# Side-chain changes in a minibinder against MCEE

The binder covers a surface where strands, flanked by helices and loops, present hydrophobic side chains among lysines, arginines and glutamates. This surface belongs to the glyoxalase/bleomycin resistance protein/dioxygenase MCEE (epi), and the binder is a three-helix protein of 67 residues.

Target sequence: MANIGQKRCFNLKIDHIAIAVEDVEKSTRDYQEAFDVKDVEFETVESEGVKVAILHLENANIELIEPTNDSSPIKKFLEKRGSGLHHIALETKNIADEVTRMEGCGIQFLGKIRSGSAGTKVTFIHPKSLSGVLTELCSKP

Starting binder sequence: GILEEAIKMVDEKLEELKKQGLSKDEMLAELVKAVEKFFDENPSENNAGRFRQVASELNLIYPYLDN

Co-folded model of the target and the binder:
Amino acid sequence: MANIGQKRCFNLKIDHIAIAVEDVEKSTRDYQEAFDVKDVEFETVESEGVKVAILHLENANIELIEPTNDSSPIKKFLEKRGSGLHHIALETKNIADEVTRMEGCGIQFLGKIRSGSAGTKVTFIHPKSLSGVLTELCSKP
Amino acid sequence: GILEEAIKMVDEKLEELKKQGLSKDEMLAELVKAVEKFFDENPSENNAGRFRQVASELNLIYPYLDN
């Protein structure tokens, strides 16, 4: 058996699915009632103008995101599109290599890789490249 | 704060670009460059999160960049 065209070893996993919501506490209760999710964290991130509930599932997180003020892009998202899927975040260990490969395939990014707290790195793929879905690409140390 | 300034810069840049008769692809490229310049000039450990919010803004205006 010939092993032709061996694919790149790329361990991609869903880090989180982010959902824009009007009321993060109410939406958290809805998810807990529907799915019996017990492991929930709340965080207010004033620099981003959001309040987040992180629902820890077995292999990924759901993030419910409420805007804390009228200037938040999440507020604009809710006004234009209603509550619902905001973005998917995919984790890779080799973010620089993956960005380079994806650009070679014609994938368009909304900016270069940015470092965040605790050694995280992120960038975002323009949703026109992925069927209208805003996608975050991230790595963790 | 810095996020509000970034969003204002994106919105103002978009209005400038509309006056120049650029294609949708050209306007997107210019907005992305302006965002990269803004964060390079305003370094912060919080900019990865702010970038997510700017990406949300770009995602919302994307359907309307043509003409």
């Amino acid at each position: 058996m010939a092993n032709i065209g061996q694919k790149r070893c790329f361990n991609l996993k869903i880090d989180h699915i982010a959902i824009a919501v009007e009321d993060v506490e109410k939406s958290t209760r809805d998810y807990q009632e529907a799915f019996d999710v017990k492991d929930v964290e709340f965080e207010t991130v004033e620099s981003e103008g959001v309040k987040v509930a992180i629902l820890h599932l077995e292999n990924a997180n759901i993030e419910l995101i409420e805007p804390t003020n009228d200037s938040s892009p999440i507020k604009k998202f809710l006004e234009k599109r209603g509550s619902g899927l905001h973005h998917i975040a995919l984790e890779t260990k080799n973010i620089a290599d993956e960005v380079t490969r994806m650009e070679g395939c014609g994938i368009q990014f909304l900016g270069k890789i940015r470092s965040g707290s605790a050694g995280t790195k992120v960038t975002f793929i323009h949703p026109k490249s992925l069927s209208g879905v805003l996608t975050e690409l991230c790595s963790k140390p | 704060g810095i996020l509000e300034e970034a969003i204002k810069m994106v919105d103002e840049k978009l209005e400038e670009l509309k006056k120049q008769g650029l294609s949708k692809d050209e306007m997107l490229a210019e907005l992305v460059k302006a965002v990269e310049k803004f964060f390079d000039e305003n370094p912060s450990e919080n900019n990865a999160g702010r970038f997510r919010q700017v990406a949300s803004e770009l995602n919302l205006i994307y359907p309307y960049l043509d003409n």

All structures, and every verdict on whether a change helps binding, are computed rather than measured. Each design is made from the best one so far, the incumbent, and compared with it. Changed residues belong to the binder, and the partners they touch belong to the target.

## Leu28→Gln and Asn46→Gly

Binder Leu28 rests against target His126, and loop residue Asn46 against target Ser47. What happens with glutamine and glycine in their places?

Predicted affinity falls sharply. No reliable complex emerges, so contacts cannot explain the loss, though a weaker hydrophobic contact or a looser loop could contribute.

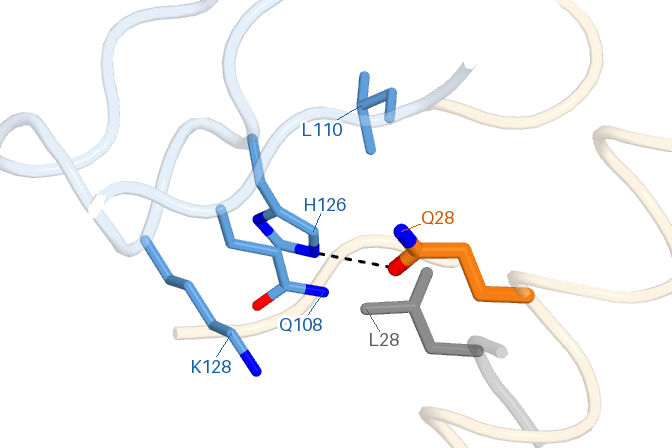
Leu28→Gln near target His126 and Lys128, with the old side chain in gray, the new in orange and target residues in blue. Only one of the repeated predictions is pictured each time, with dashes for its possible hydrogen bonds; the text goes by what most predictions agree on, which may be fewer bonds.

## Phe51→Leu and Glu57→Ile

In helix 3, Phe51 touches target Leu110, Gly111, Arg114, Thr123 and Phe124, while Glu57 forms a salt bridge with Lys76. How do two aliphatic replacements fare?

Predicted binding is essentially unchanged, and the incumbent stays. Leu51 keeps only Arg114 and Phe124, and Ile57 shifts to Pro73. Either the lost contacts are dispensable or the new packing offsets them.

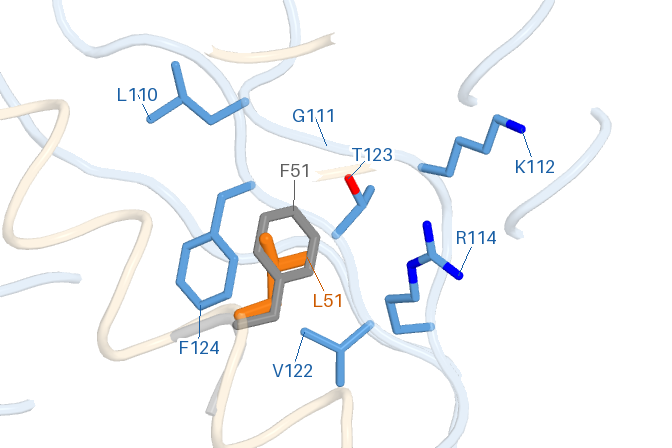
Phe51→Leu among target Leu110, Arg114 and Phe124.

## Phe39→Glu and Asn59→Trp

Phe39, in helix 2, lies against target Arg114. Asn59, in helix 3, touches Pro127 and Leu134 and makes a backbone hydrogen bond to Arg81. Do an acid and a large ring suit these sites?

The pair is predicted to weaken binding. The complex cannot be modelled with confidence, so crowding by tryptophan and the loss of phenylalanine's packing are only possibilities.

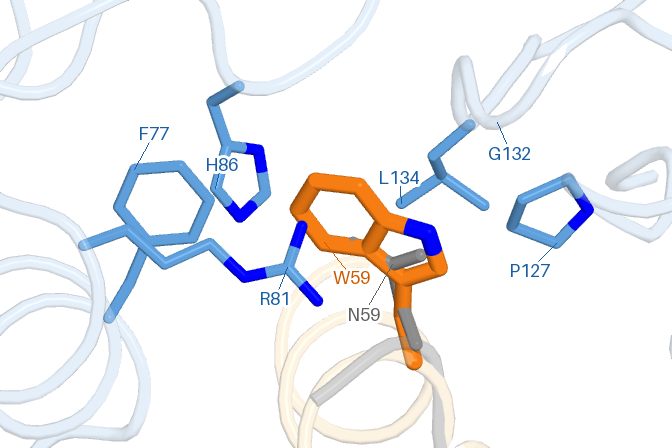
Asn59→Trp near target Arg81, Pro127 and Leu134.

## Glu36→Asp and Asn47→Ala

Glu36, in helix 2, touches target Gly111 and hydrogen-bonds with Lys112 and Arg114. Asn47, at the start of helix 3, has no steady partner. What does shortening both do?

Predicted affinity rises greatly, and this design becomes the incumbent. Asp36 keeps the old contacts, adding packing on Lys112 and a salt bridge to Arg114. Binder Ala47 and Ala48 both form backbone-to-backbone hydrogen bonds with target Ser115. Shorter side chains may let the proteins settle closer, although neither change can be credited alone.

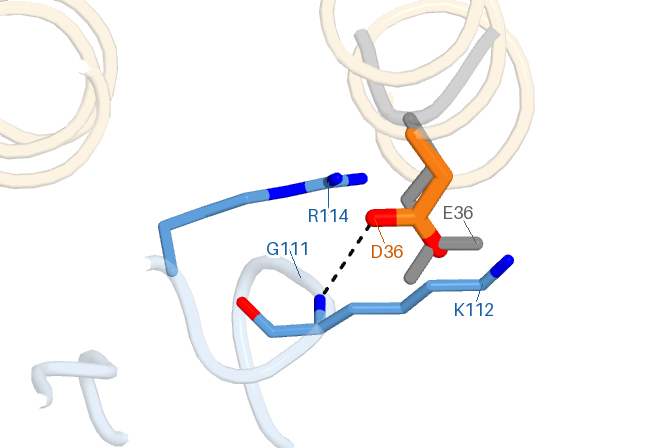
Glu36→Asp beside target Gly111, Lys112 and Arg114.

## Ala47→Phe and Arg52→Gly

Ala47 bonds to the backbone of target Ser115. Arg52, in helix 3, forms salt bridges with Glu48 and Glu136 and lies against His87 and Phe124. What follows from enlarging one side chain and removing the other?

The design scores far below the incumbent. Phe47 trades the Ser115 bond for contact with Arg114, and Gly52 only grazes Phe124. Glycine leaves both acids without their arginine and may also destabilize the helix.

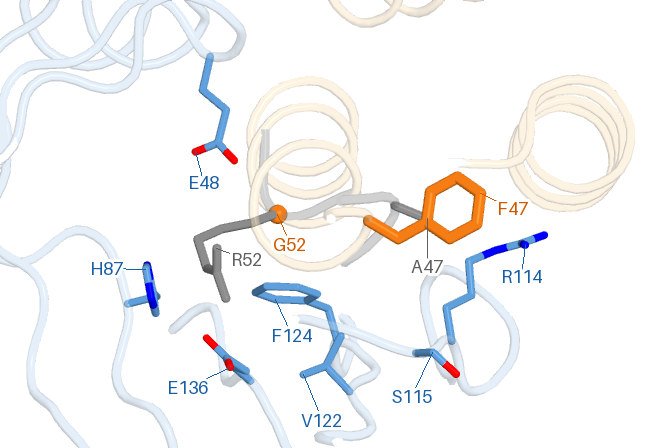
Arg52→Gly and Ala47→Phe with target Glu48, Arg114, Ser115 and Glu136.

## Phe39→Ile and Asn46→Asp

Phe39 leans on target Arg114, and Asn46 now hydrogen-bonds to Ser47 and Glu48. Can isoleucine and aspartate stand in?

Together they are predicted to be very harmful. Ile39 still touches Arg114, but Asp46 loses both hydrogen bonds. Its short side chain holds a negative charge close to target Glu48, which probably repels it.

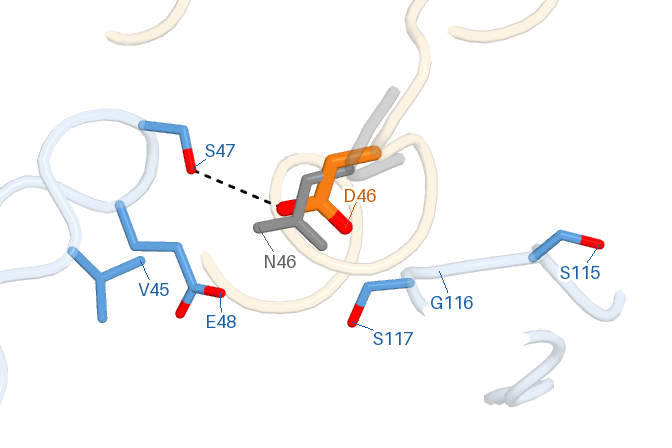
Asn46→Asp near target Ser47 and Glu48.

## Gln53→Met and Asp66→Lys

Gln53, in helix 3, hydrogen-bonds to target Glu48 and touches Pro73, while Asp66 in the tail has no lasting contact. What do methionine and lysine bring?

Predicted binding is improved, and both changes carry forward. Met53 gives up the hydrogen bond but packs against Ile74 as well as Glu48 and Pro73, suggesting that a flexible nonpolar chain suits this patch. Lys66 finds no partner, though its charge could still matter.

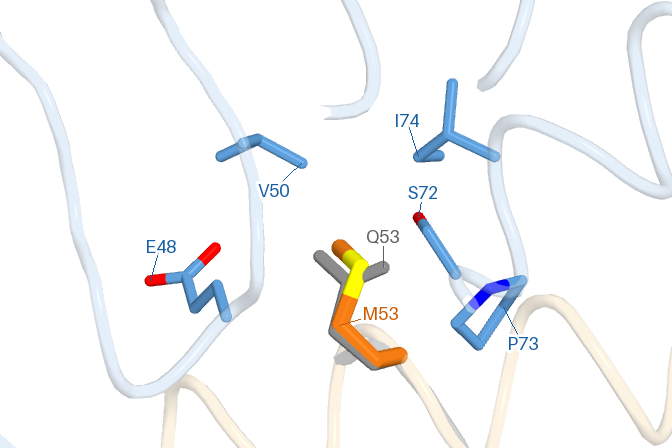
Gln53→Met beside target Glu48, Pro73 and Ile74.

## Phe39→Asp and Glu57→Gln

Phe39 contacts target Arg114, and Glu57 pairs with Lys76. What if position 39 gains a negative charge while position 57 loses one?

Predicted affinity falls. Asp39 forms a salt bridge with Arg114, but binder Asp40 loses its own, and Asp36 loses its backbone bond to that arginine. Gln57 moves to Pro73. The added acid may simply compete with its neighbors.

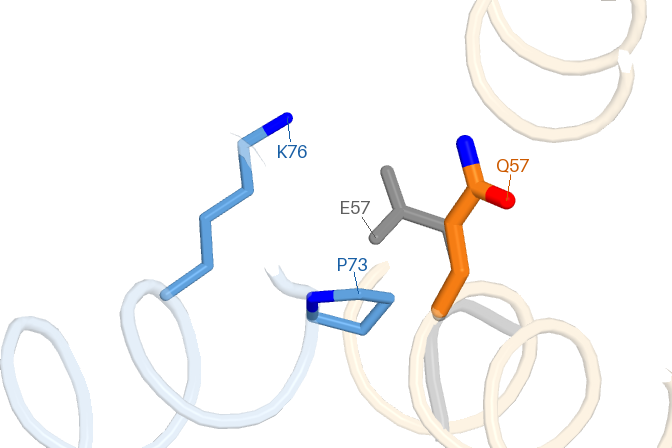
Glu57→Gln near target Pro73 and Lys76.

## Asp36→Thr and Phe39→Asn

Asp36 engages target Gly111, Lys112 and Arg114, and Phe39 also meets Arg114. How do neutral polar residues compare?

They are predicted to weaken binding greatly. There is no dependable model of the contacts, but removing both an acid and a ring from beside Arg114 is a plausible cause.

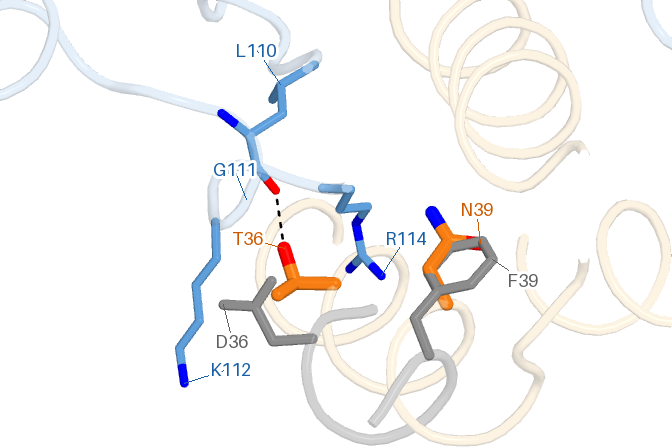
Asp36→Thr and Phe39→Asn near target Lys112 and Arg114.

## Arg52→Thr

Arg52 spans target Glu48 and Glu136 while touching His87 and Phe124. What is the effect of threonine alone?

Predicted binding is reduced. Thr52 retains only Phe124. This single change isolates the arginine's value, which probably lies in a positive charge long enough to reach both acids.

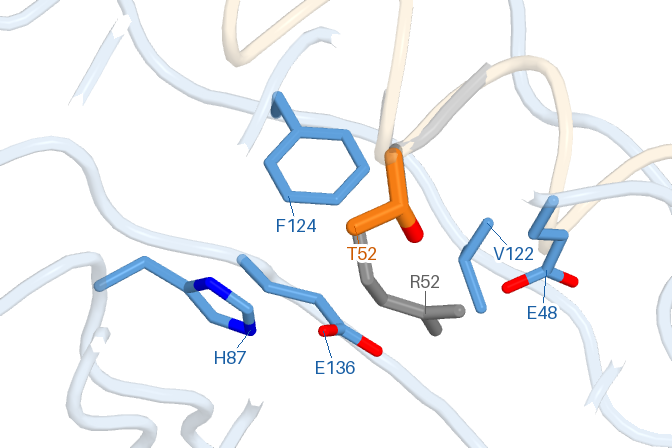
Arg52→Thr among target Glu48, His87, Phe124 and Glu136.

## Met53→His and Tyr64→Glu

Met53 sits against target Glu48, Pro73 and Ile74, while Tyr64, late in helix 3, has no steady contact. Where do histidine and glutamate leave the design?

It scores far below the incumbent. His53 keeps the same neighbors and adds hydrogen bonds to Glu48, and Glu64 finds no partner. Binder Ala48 and Arg50 lose packing on target Ser115 and Ser47, respectively, but the contacts do not clearly explain so large a drop.

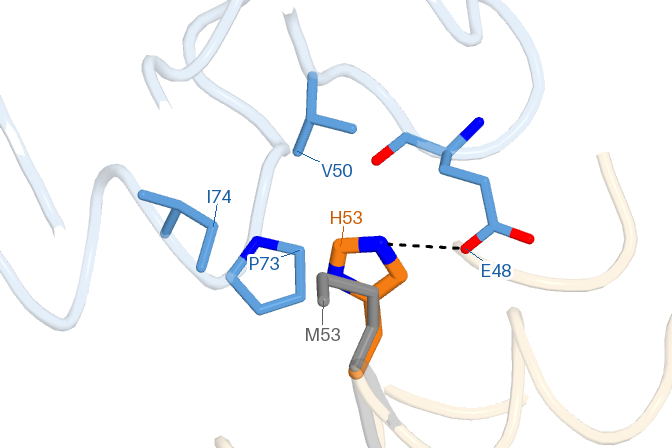
Met53→His beside target Glu48, Pro73 and Ile74.

## Ile7→Leu and Arg50→Ile

Ile7, in helix 1, touches target Pro73, and Arg50, in helix 3, touches Ser47. What comes of leucine and isoleucine here?

The pair is predicted to strengthen binding and joins the incumbent. Leu7 stays on Pro73, Ile50 only brushes Ser47 and Glu48, and binder Glu45 gains a backbone-to-backbone hydrogen bond with target Ser117. A better-seated loop may be responsible, but which change matters is unresolved.

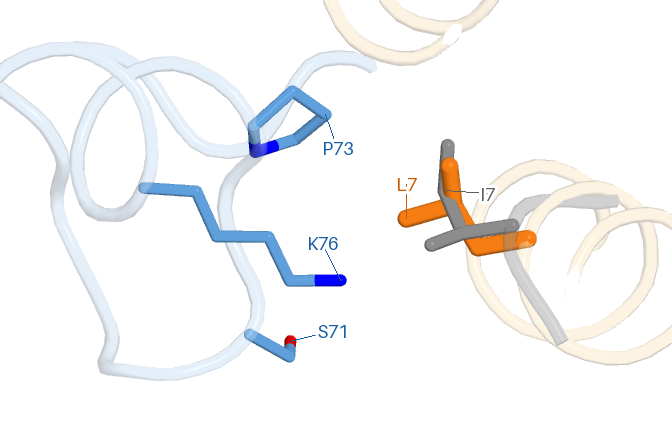
Ile7→Leu near target Ser71, Pro73 and Lys76.

## Tyr64→Glu

Tyr64 still makes no lasting contact with the target. What does glutamate do on its own?

Predicted affinity rises, and Glu64 is kept. This time it forms a salt bridge with target Lys80, the likely source of the gain. That points to His53 as the earlier liability, perhaps because its rigid polar ring fits poorly, although the surrounding sequence differs.

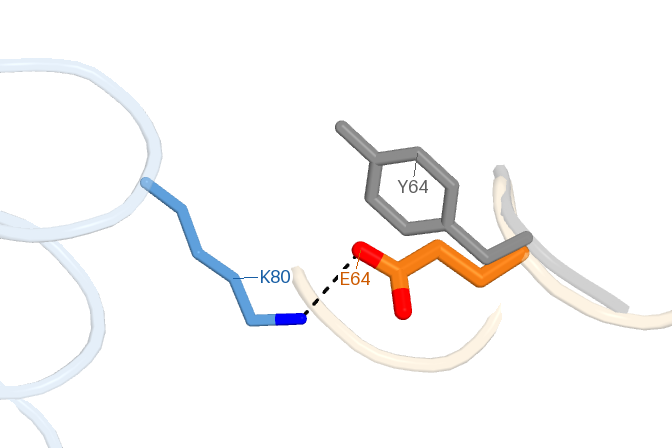
Tyr64→Glu beside target Lys80.

## Gly49→His and Asn59→Leu

Gly49, in helix 3, scarcely reaches target Glu48, while Asn59 meets Arg81, Pro127 and Leu134. How does the interface take histidine and leucine?

The changes are predicted to be harmful. His49 touches target Val45 and hydrogen-bonds to Glu48, and Leu59 adds packing on Phe77 and Arg81. However, binder Asn46 and Ala47 lose their hydrogen bonds to the target, so the added bulk may be straining the fit nearby.

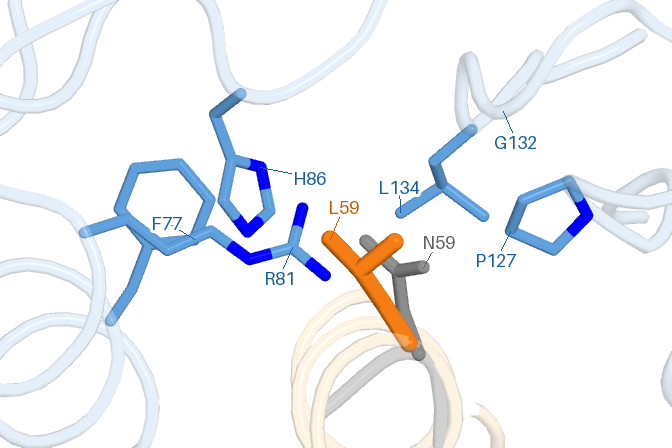
Asn59→Leu among target Phe77, Arg81, Pro127 and Leu134.

## Asn46→Glu and Leu60→Val

Asn46 bonds to target Ser47 and Glu48, and Leu60, in helix 3, touches Lys76, Phe77, Lys80 and Arg81. Do glutamate and valine make a difference?

They are predicted to be harmless, with no clear gain, so the incumbent remains. Glu46 rests on Ser47, Val60 loses Arg81, and binder Ala47 loses its Ser115 bond. These contacts seem negotiable, and glutamate's length may let it avoid the repulsion suspected for aspartate.

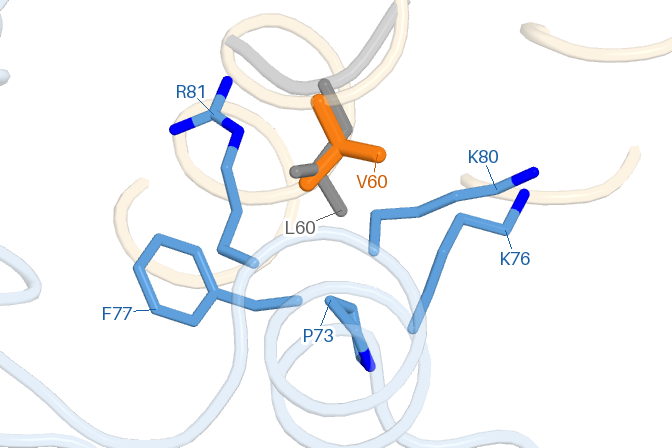
Leu60→Val near target Lys76, Phe77, Lys80 and Arg81.

## Ala48→Gln and Phe51→Arg

Binder Ala48 bonds to the backbone of target Ser115 and touches Val122, while Phe51 nestles among Leu110, Arg114, Phe124 and their neighbors. What happens with long polar side chains?

Predicted binding is greatly reduced. Gln48 exchanges its Ser115 bond for one to Glu136. Arg51 hydrogen-bonds to the backbones of Lys112 and Val122 but sits close to Arg114. Charge repulsion and disturbed backbone pairing probably outweigh the new bonds.

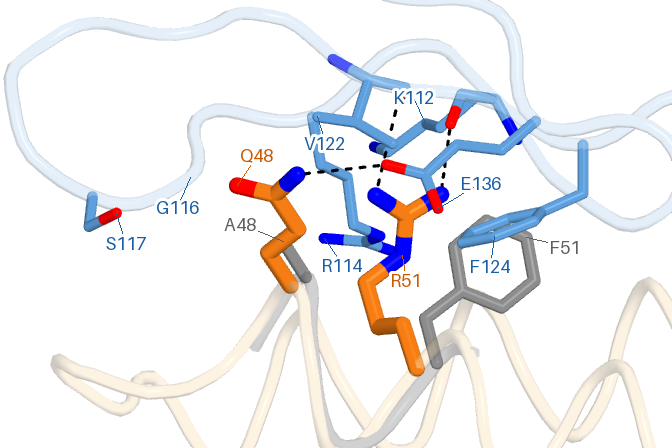
Phe51→Arg and Ala48→Gln with target Arg114, Val122, Phe124 and Glu136.

## Phe51→Met and Glu64→Tyr

Phe51 covers the patch between target Leu110 and Phe124, and Glu64 pairs with Lys80. How do methionine and a return to tyrosine compare?

This design scores below the incumbent. Met51 keeps every partner except Leu110, while Tyr64 forfeits the salt bridge. Since glutamate alone is predicted to help at 64, its removal could account for the loss without any penalty from methionine.

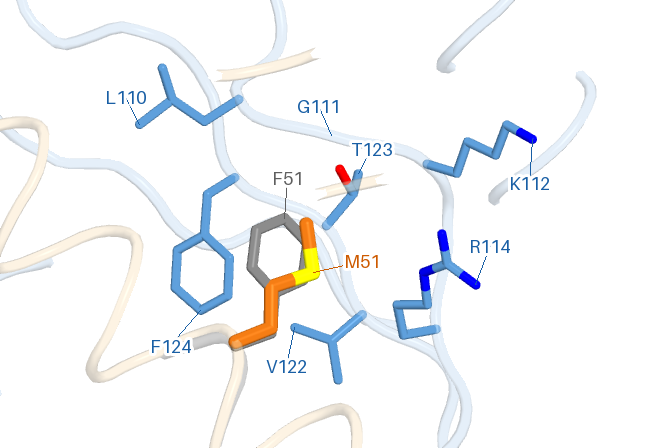
Phe51→Met among target Leu110, Arg114 and Phe124.

## Asn46→Gly and Met53→Arg

Asn46 hydrogen-bonds to target Ser47 and Glu48, and Met53 contacts Glu48, Pro73 and Ile74. What do glycine and arginine do around this shared acid?

Predicted affinity falls. Gly46 has no steady partner. Arg53 gains target Val50 and a salt bridge to Glu48 but leaves Ile74, and binder Arg52 loses its own Glu48 bridge and its His87 contact. The two arginines may compete, and glycine may loosen the loop.

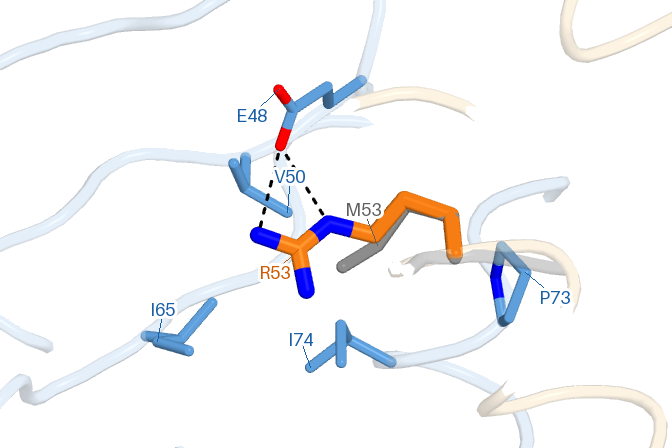
Met53→Arg near target Glu48, Val50, Pro73 and Ile74.

## Asp36→Trp and Glu57→Arg

Asp36 forms a salt bridge with target Arg114, as Glu57 does with Lys76. What results from replacing both acids?

The pair is predicted to weaken binding severely. Trp36 still touches Lys112 and keeps the backbone bond to Arg114, while Arg57 just skims Ser71 and Pro73. Both salt bridges vanish, along with that between binder Asp40 and Lys112. Position 36 seems the likelier cause, given the earlier tolerance of Ile57, though arginine near Lys76 may add a penalty.

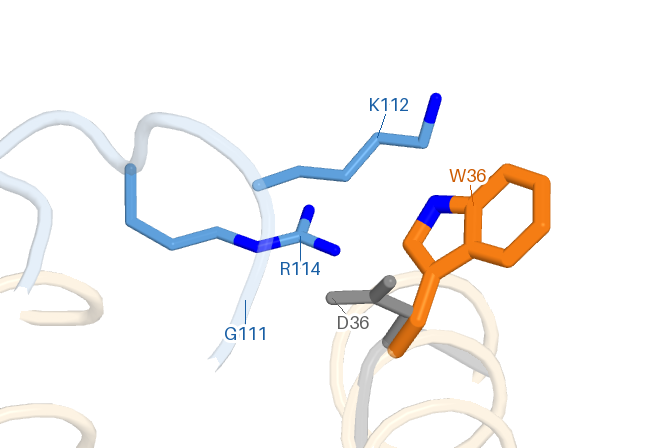
Asp36→Trp beside target Gly111, Lys112 and Arg114.

## What this target wants from a binder

The best design is the incumbent established by Tyr64→Glu alone, and its predicted binding is far stronger than that of the start. It carries Ile7→Leu, Glu36→Asp, Asn47→Ala, Arg50→Ile, Gln53→Met, Tyr64→Glu and Asp66→Lys.

Final binder sequence: GILEEALKMVDEKLEELKKQGLSKDEMLAELVKAVDKFFDENPSENAAGIFRMVASELNLIYPELKN

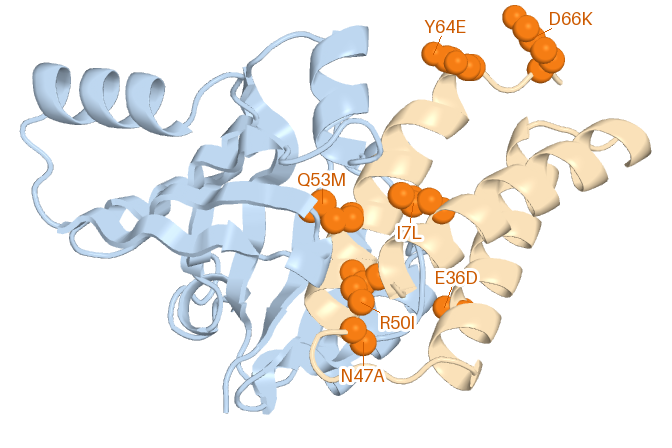
The final complex, with the target in pale blue, the binder in pale orange and side chains that differ from the start as orange spheres.

The predictions favor well-placed complementary charges. The clearest cases, each isolated by a single change, are binder Arg52 reaching target Glu48 and Glu136, and binder Glu64 facing Lys80. Paired changes also support a short acid at 36, which shares target Lys112 and Arg114 with binder Asp40.

Around these charges, the models favor phenylalanine at 39 against Arg114, a hydrophobic residue at 51 over Phe124, and methionine at 53 against Pro73 and Ile74. Small residues at 47 and 48 appear to suit backbone pairing with target Ser115. Binder positions 57 and 60 seem to allow some variation.

The predictions argue against like charges at close range, such as binder Asp46 by target Glu48 or binder Arg51 by target Arg114. They also disfavor histidine at 53, and designs in which a new salt bridge or extra bulk displaces the contacts of neighboring residues.